Interviewer: What surface does this minibinder cover on its target, a DUF305 domain-containing protein from Rhodobacterales?

Designer: Mostly neighbouring helices and the short loop between them, where hydrophobic side chains lie among polar and acidic ones. All structures and binding effects here are computed, with no experimental measurements behind them.

Interviewer: The target sequence is: MDHSAMGHGDQASDMRSEIAGFDAMPEHVQENLRRMATTMPAMEEGMMQEDADVAFACAMIAHHQGAIDMAQVLLEYGDDPQMIELAGEIIAAQVGEIDEMTT

The 94-residue starting binder is: QYLKKKAAAERILAKVDTKALKEGFKYFVKKYSFDELIAMSSNDLLAKVRSYTKRVHANGEFGLSPAEAQKLVGKLDAALVQLKRAARKIDRQQ

Modelled complex:
């Protein structure tokens, strides 16, 4: 099953480059926006697959990658032990579901 | 700086609560230098953690159920990110 992010680039890059003051934002904000620029187009592309089962799987894989991205940013920049634990749990659940969708 | 990073690893190790998690953390600290861990992207680290936990589960180590092996992914990844952050902080204090 191909859930590639092919063709996502220009719109995702434009959103980041068009946000005034991007470089002045906190690093966790910049990193989340940078990652979202890849994930959002990938999810949209997945939704367009003609087979409904394929579309669900491709779009949900991209969705879960986005959830993993946000959790990884929390682990890198967050200090709340409760949120750090939750981020790890989210990563574990999302990778498990991605595995189910790709097998 | 090495000794400070080693002490940080020991403090994190003291807080992890299962044998599987302890051994996984020790495996990564032994296999990779602190500089190598710092250089890994979050996705590179996660991929290595997933590969390790899959191998441990397939080999029957620690008697992990599939669900426990999957939870180990998140716990081990988070503990190693804590170490990476501590190591980077030590580098900045120089």

How do they meet?

Designer: Through the binder's fourth and fifth helices. From the fourth, S42, N43, L46 and R50 reach target R35, Q72, I91, V95 and D99. From the fifth, Q70 meets target A92, A78 and V81 rest on target L75, and R85 and R88 reach the target's stretch from L75 to D79. This design is the initial baseline.

Interviewer: What verdict would you give the candidate S42G/K71V?

Designer: Unfavourable; predicted binding falls sharply, and no reliable bound arrangement emerges. Binder S42 hydrogen-bonds to target R35 and Q72, while binder K71 only grazes target A92. Glycine removes the hydroxyl and can loosen a helix, a plausible cause, though the changes aren't separated.

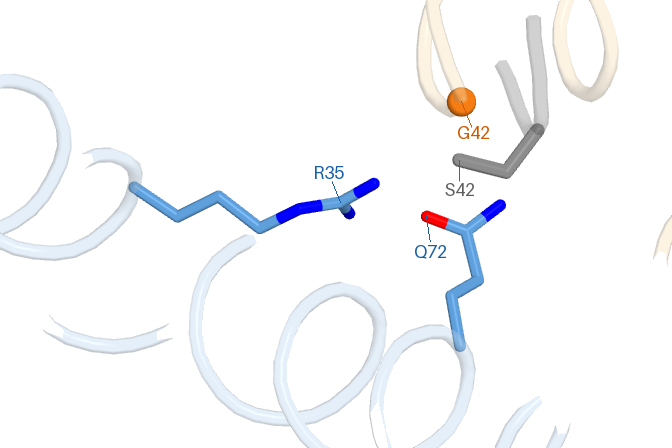
S42G beside target R35 and Q72, with the old side chain in gray, the new in orange and target residues in blue. Here and below, any dashes link polar atoms that lie close in one sampled model; a bond that most other predictions lack is treated as absent in the text.

Interviewer: Does K84R tend to improve or spoil binding?

Designer: It improves predicted binding and becomes the baseline. On the binder's fifth helix, K84 has no lasting target contact, whereas arginine forms a salt bridge with target E76. Binder V81 also gains contact with that glutamate. Arginine's longer reach and broad charged tip probably suit the carboxylate better.

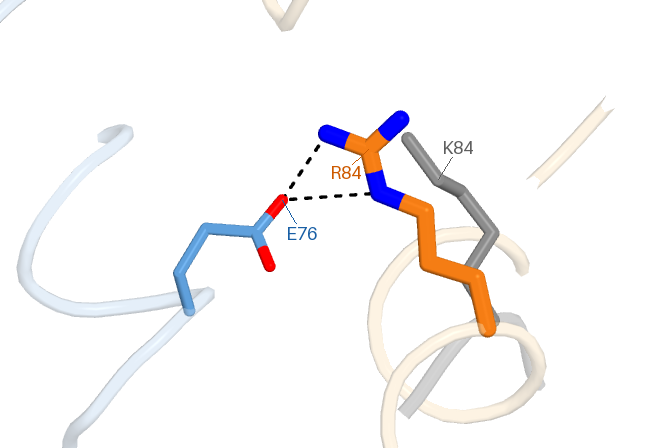
K84R with target E76.

Interviewer: True or false: S42A/N43E/R50D/R88Y changes binding very little.

Designer: False; predicted binding deteriorates badly, with no dependable placement on the target. The changes remove binder S42's hydrogen bond to target R35 and the salt bridges from binder R50 and R88 to target D99 and E76. They also put an acid at binder 43, a partner of target Q72. New negative charge near an acidic surface may contribute.

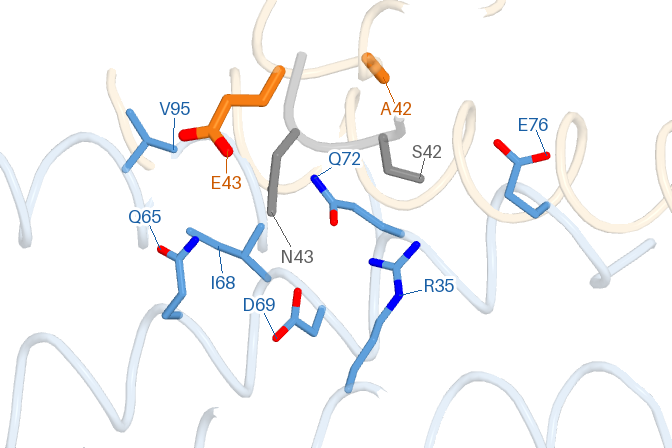
S42A and N43E laid onto the earlier design's pose, with target residues including R35, D69 and Q72.

Interviewer: What's the likely effect of S42T/R50L/V81H/R85Y?

Designer: Likely a large loss, with no trustworthy complex. In the baseline, binder R85 hydrogen-bonds to the backbone of target L75, E76 and G78 and pairs with target D79. Tyrosine cannot supply that charge or spread of donors. But the binder's contacts at 42, 50 and 81 are altered too, so blame can't be assigned.

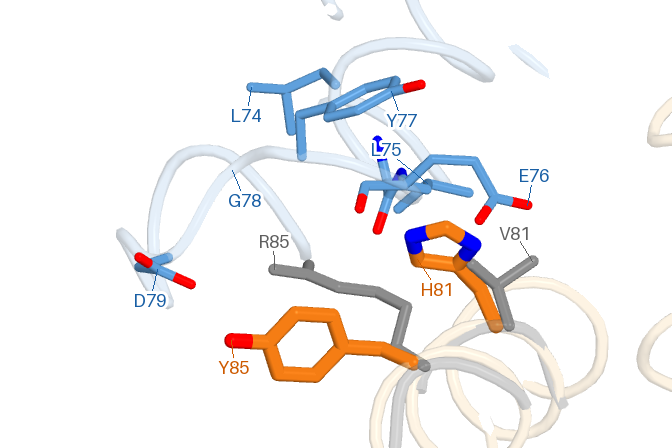
R85Y and V81H laid onto the earlier design's pose, with target L74 through D79.

Interviewer: Is S42H/R50Y/Q70L/R85S stronger or weaker than the baseline?

Designer: Much weaker in the prediction, and its position is unresolved. Serine is probably too short to replace binder R85 at the target loop, and leucine cannot make binder Q70's hydrogen bond to the backbone of target A92. Rings at binder 42 and 50 may add crowding.

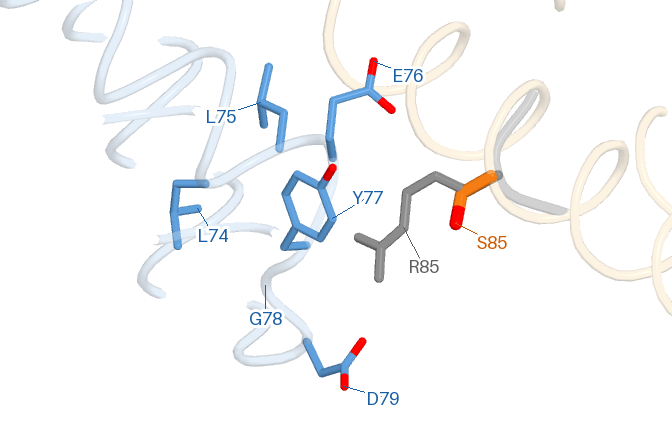
R85S laid onto the earlier design's pose, with target L74 through D79.

Interviewer: Does R50L/D77Y improve affinity?

Designer: No, predicted affinity is steady, so the baseline stays. Binder D77, on the fifth helix, scarcely reaches target L75 and I91. Tyrosine lies against both and hydrogen-bonds to target Q72, and binder V73 gains contact with target A92. Meanwhile, leucine at binder 50 keeps contact with target V95 but loses the salt bridge to D99. A gain and a loss may be cancelling.

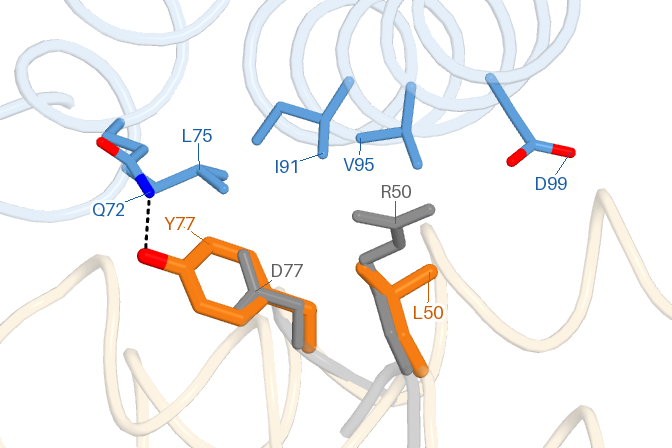
D77Y and R50L with target Q72, L75, I91, V95 and D99.

Interviewer: What's your verdict on R50Y/R85Y?

Designer: Strongly unfavourable; predicted binding drops and no convincing complex forms. The binder gives up its salt bridges to target D99 and D79. Since the previous candidate tolerates losing R50, I suspect position 85, although tyrosine at 50 could bring its own problem.

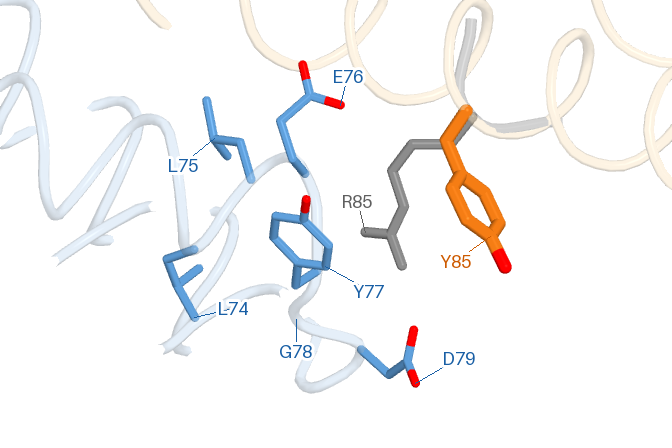
R85Y laid onto the earlier design's pose, with target L74 through D79.

Interviewer: Does R50N/R55S/L83I/R84K help or hurt?

Designer: It seems to do neither in the prediction, and isn't kept. Binder N50 still touches target V95 and hydrogen-bonds to D99, while binder K54 takes over the salt bridge. Binder L46 gains target V95, and binder N43 switches from target Q72 to Q65. These shifts may offset losing the bridge from binder 84 to target E76. Binder 55 and 83 make no lasting contact either way.

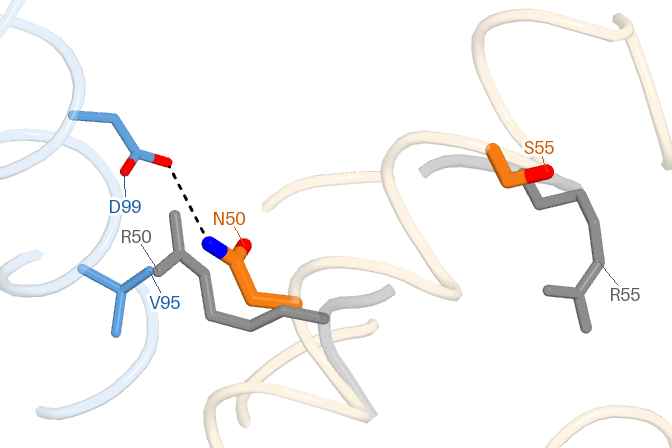
R50N and R55S with target V95 and D99.

Interviewer: True or false: D77Y/Q93N leaves binding about where it is.

Designer: False; predicted binding improves, and both changes enter the baseline. Binder Y77 again covers target L75 and I91 and bonds to Q72, which also gains a hydrogen bond with binder S42's backbone. Binder 93 stays off the interface. I infer that a ring suits this hydrophobic patch better than a short acid, though the tyrosine isn't isolated.

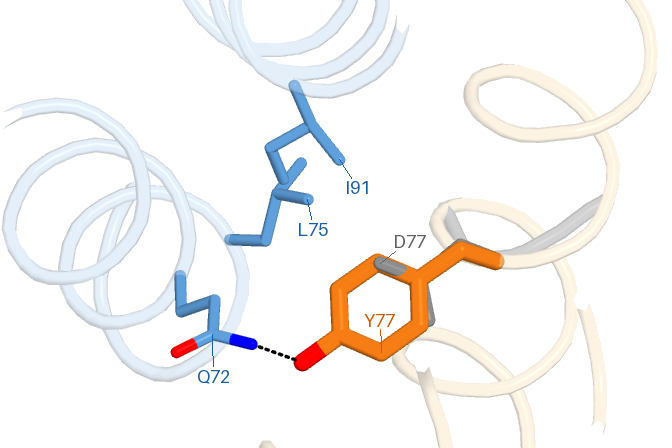
D77Y with target Q72, L75 and I91.

Interviewer: What would you expect from Y77F?

Designer: A loss in predicted binding. Phenylalanine keeps the packing against target Q72, L75 and I91 but cannot hydrogen-bond to Q72. Binder S42 also loses its bonds to target R35 and Q72, finding E76 instead. Only a hydroxyl is removed, so it apparently helps hold this polar network together.

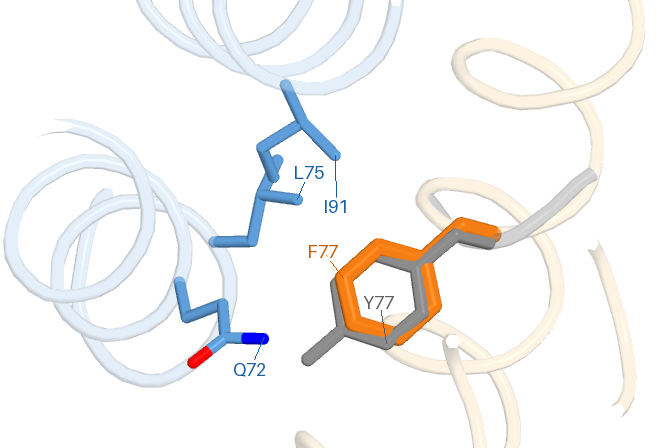
Y77F with target Q72, L75 and I91.

Interviewer: Is V81M/R85L a stronger or weaker binder?

Designer: Far weaker, as modelled. Methionine at binder 81 preserves the contacts with target L75 and E76, but leucine at 85 merely brushes the loop, without hydrogen bonds or a salt bridge. Binder S42 loses its bonds to target R35 and Q72. A new contact between binder Q82 and target I84 apparently doesn't compensate.

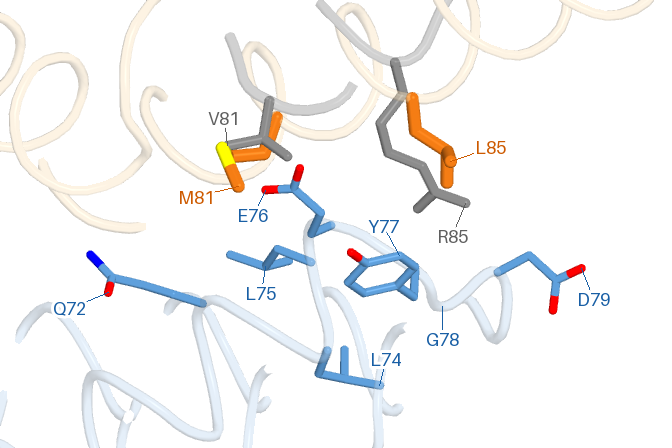
R85L and V81M with target Q72 and L74 through D79.

Interviewer: Does R85N raise affinity?

Designer: No, predicted affinity drops steeply. Asparagine still bonds to the backbone of target L75 and E76, but loses target Y77, G78 and D79, and binder S42 lets go of target R35 and Q72. This lone change suggests that polarity isn't enough: arginine's length and charge seem necessary where the target helix ends in an acidic loop.

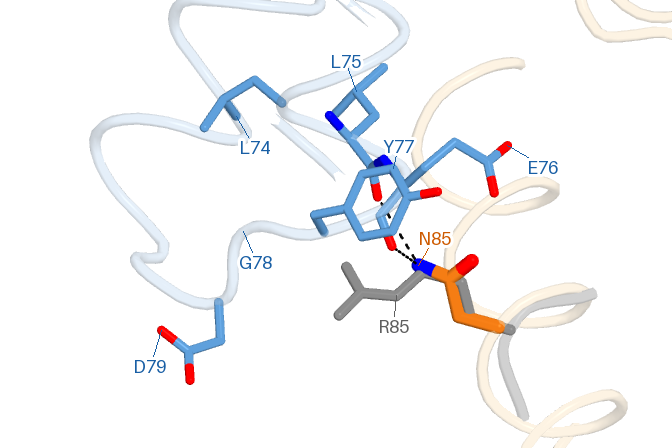
R85N with target L74 through D79.

Interviewer: How would you judge K48R?

Designer: Neutral; predicted binding is flat and the baseline stands. Neither side chain at this fourth-helix position engages the target, and the charge is unchanged. Binder S42's backbone bond to target Q72 disappears, with little apparent cost.

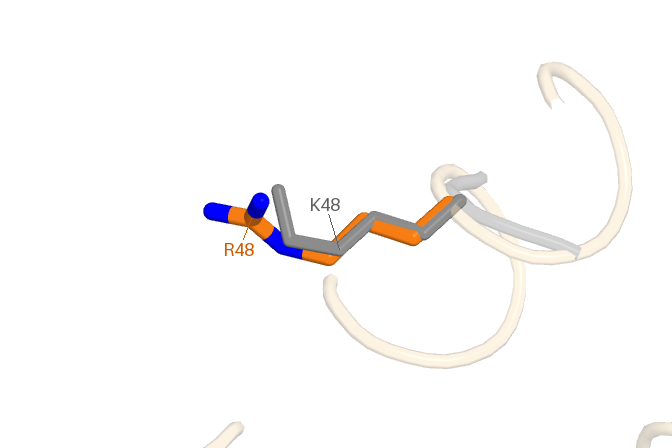
K48R, with no target residue close enough to be drawn.

Interviewer: Does R50E/V73I/Y77L/R88E tend to improve or spoil things?

Designer: It spoils predicted binding severely, leaving no credible docking. Binder R50 and R88 pair with target D99 and E76, so glutamates there would be expected to repel. Leucine also removes binder Y77's ring and hydroxyl, while binder V73 only skims target V95. The separate costs are unknown.

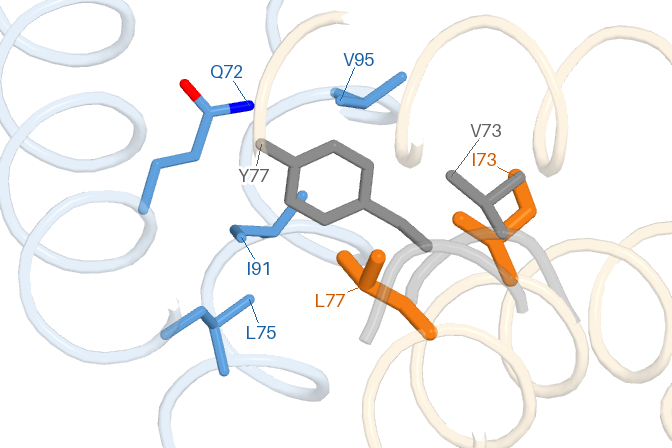
Y77L and V73I with target Q72, L75, I91 and V95.

Interviewer: True or false: Y77F/Q82R makes little difference.

Designer: False; predicted binding deteriorates. Binder Q82 hardly meets the target, whereas arginine touches target I84 and bonds to the backbone of L75 and G78. Yet binder R85 loses its bond to target L75, so the arginines may compete. Binder 77 and S42 again lose their hydrogen bonds to target Q72, and S42 its bond to R35.

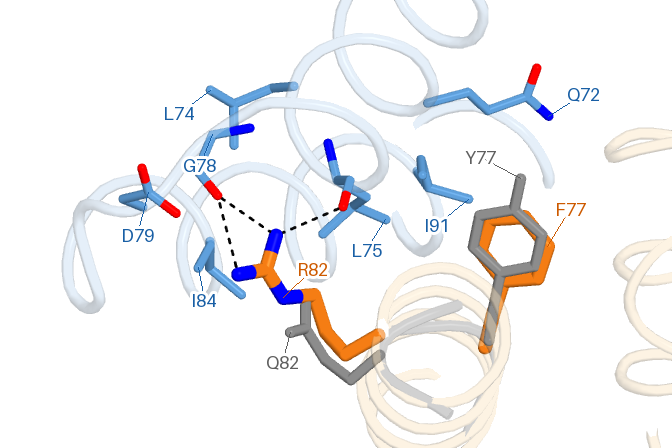
Y77F and Q82R with target residues including Q72, L75, G78 and I84.

Interviewer: What's the likely effect of S41E/K48R/R50N/A78V?

Designer: Likely a gain, and the whole set is kept. Binder N50 trades the salt bridge with target D99 for a hydrogen bond and stays against V95. Binder N43 adds bonds to target Q65 and D69, and binder L46 reaches target V95. Valine at binder 78 offers target L75 more hydrophobic surface than alanine. In a binder loop, E41 comes just within reach of target R35, while binder R48 remains uninvolved. No single change can take the credit.

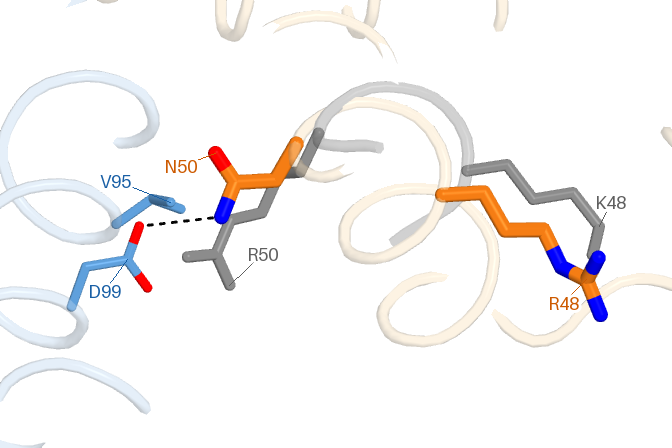
R50N and K48R with target V95 and D99.

Interviewer: Which design is best overall?

Designer: That candidate, carrying S41E/K48R/R50N/D77Y/A78V/K84R/Q93N. It is predicted to bind far better than the start, with a confidently modelled interface.

Its sequence is: QYLKKKAAAERILAKVDTKALKEGFKYFVKKYSFDELIAMESNDLLARVNSYTKRVHANGEFGLSPAEAQKLVGKLYVALVQLRRAARKIDRNQ

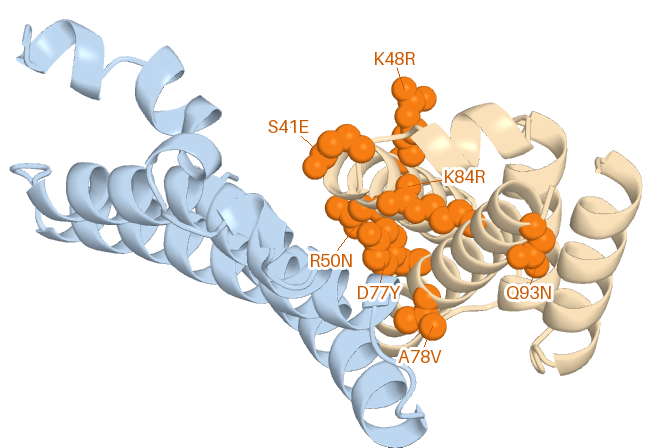
The final complex, with the target pale blue, the binder pale orange and side chains that differ from the start as orange spheres.

Interviewer: What does this target want from a binder?

Designer: The predictions favour arginine at binder 85 for the target's helix end and D79, and arginines at 84 and 88 for target E76. They favour tyrosine at binder 77, with its ring on target L75 and I91 and its hydroxyl at Q72. Around it, hydrophobic binder residues 46, 78 and 81 cover target L75, I91 and V95.

Polar binder residues S42, N43 and Q70 supply hydrogen bonds, though their replacements appear only in combinations. Binder 50 can be asparagine, with K54 pairing with target D99.

The predictions argue against replacing binder R85, removing binder Y77's hydroxyl and, less conclusively, changing binder S42 or placing acids opposite target E76 and D99.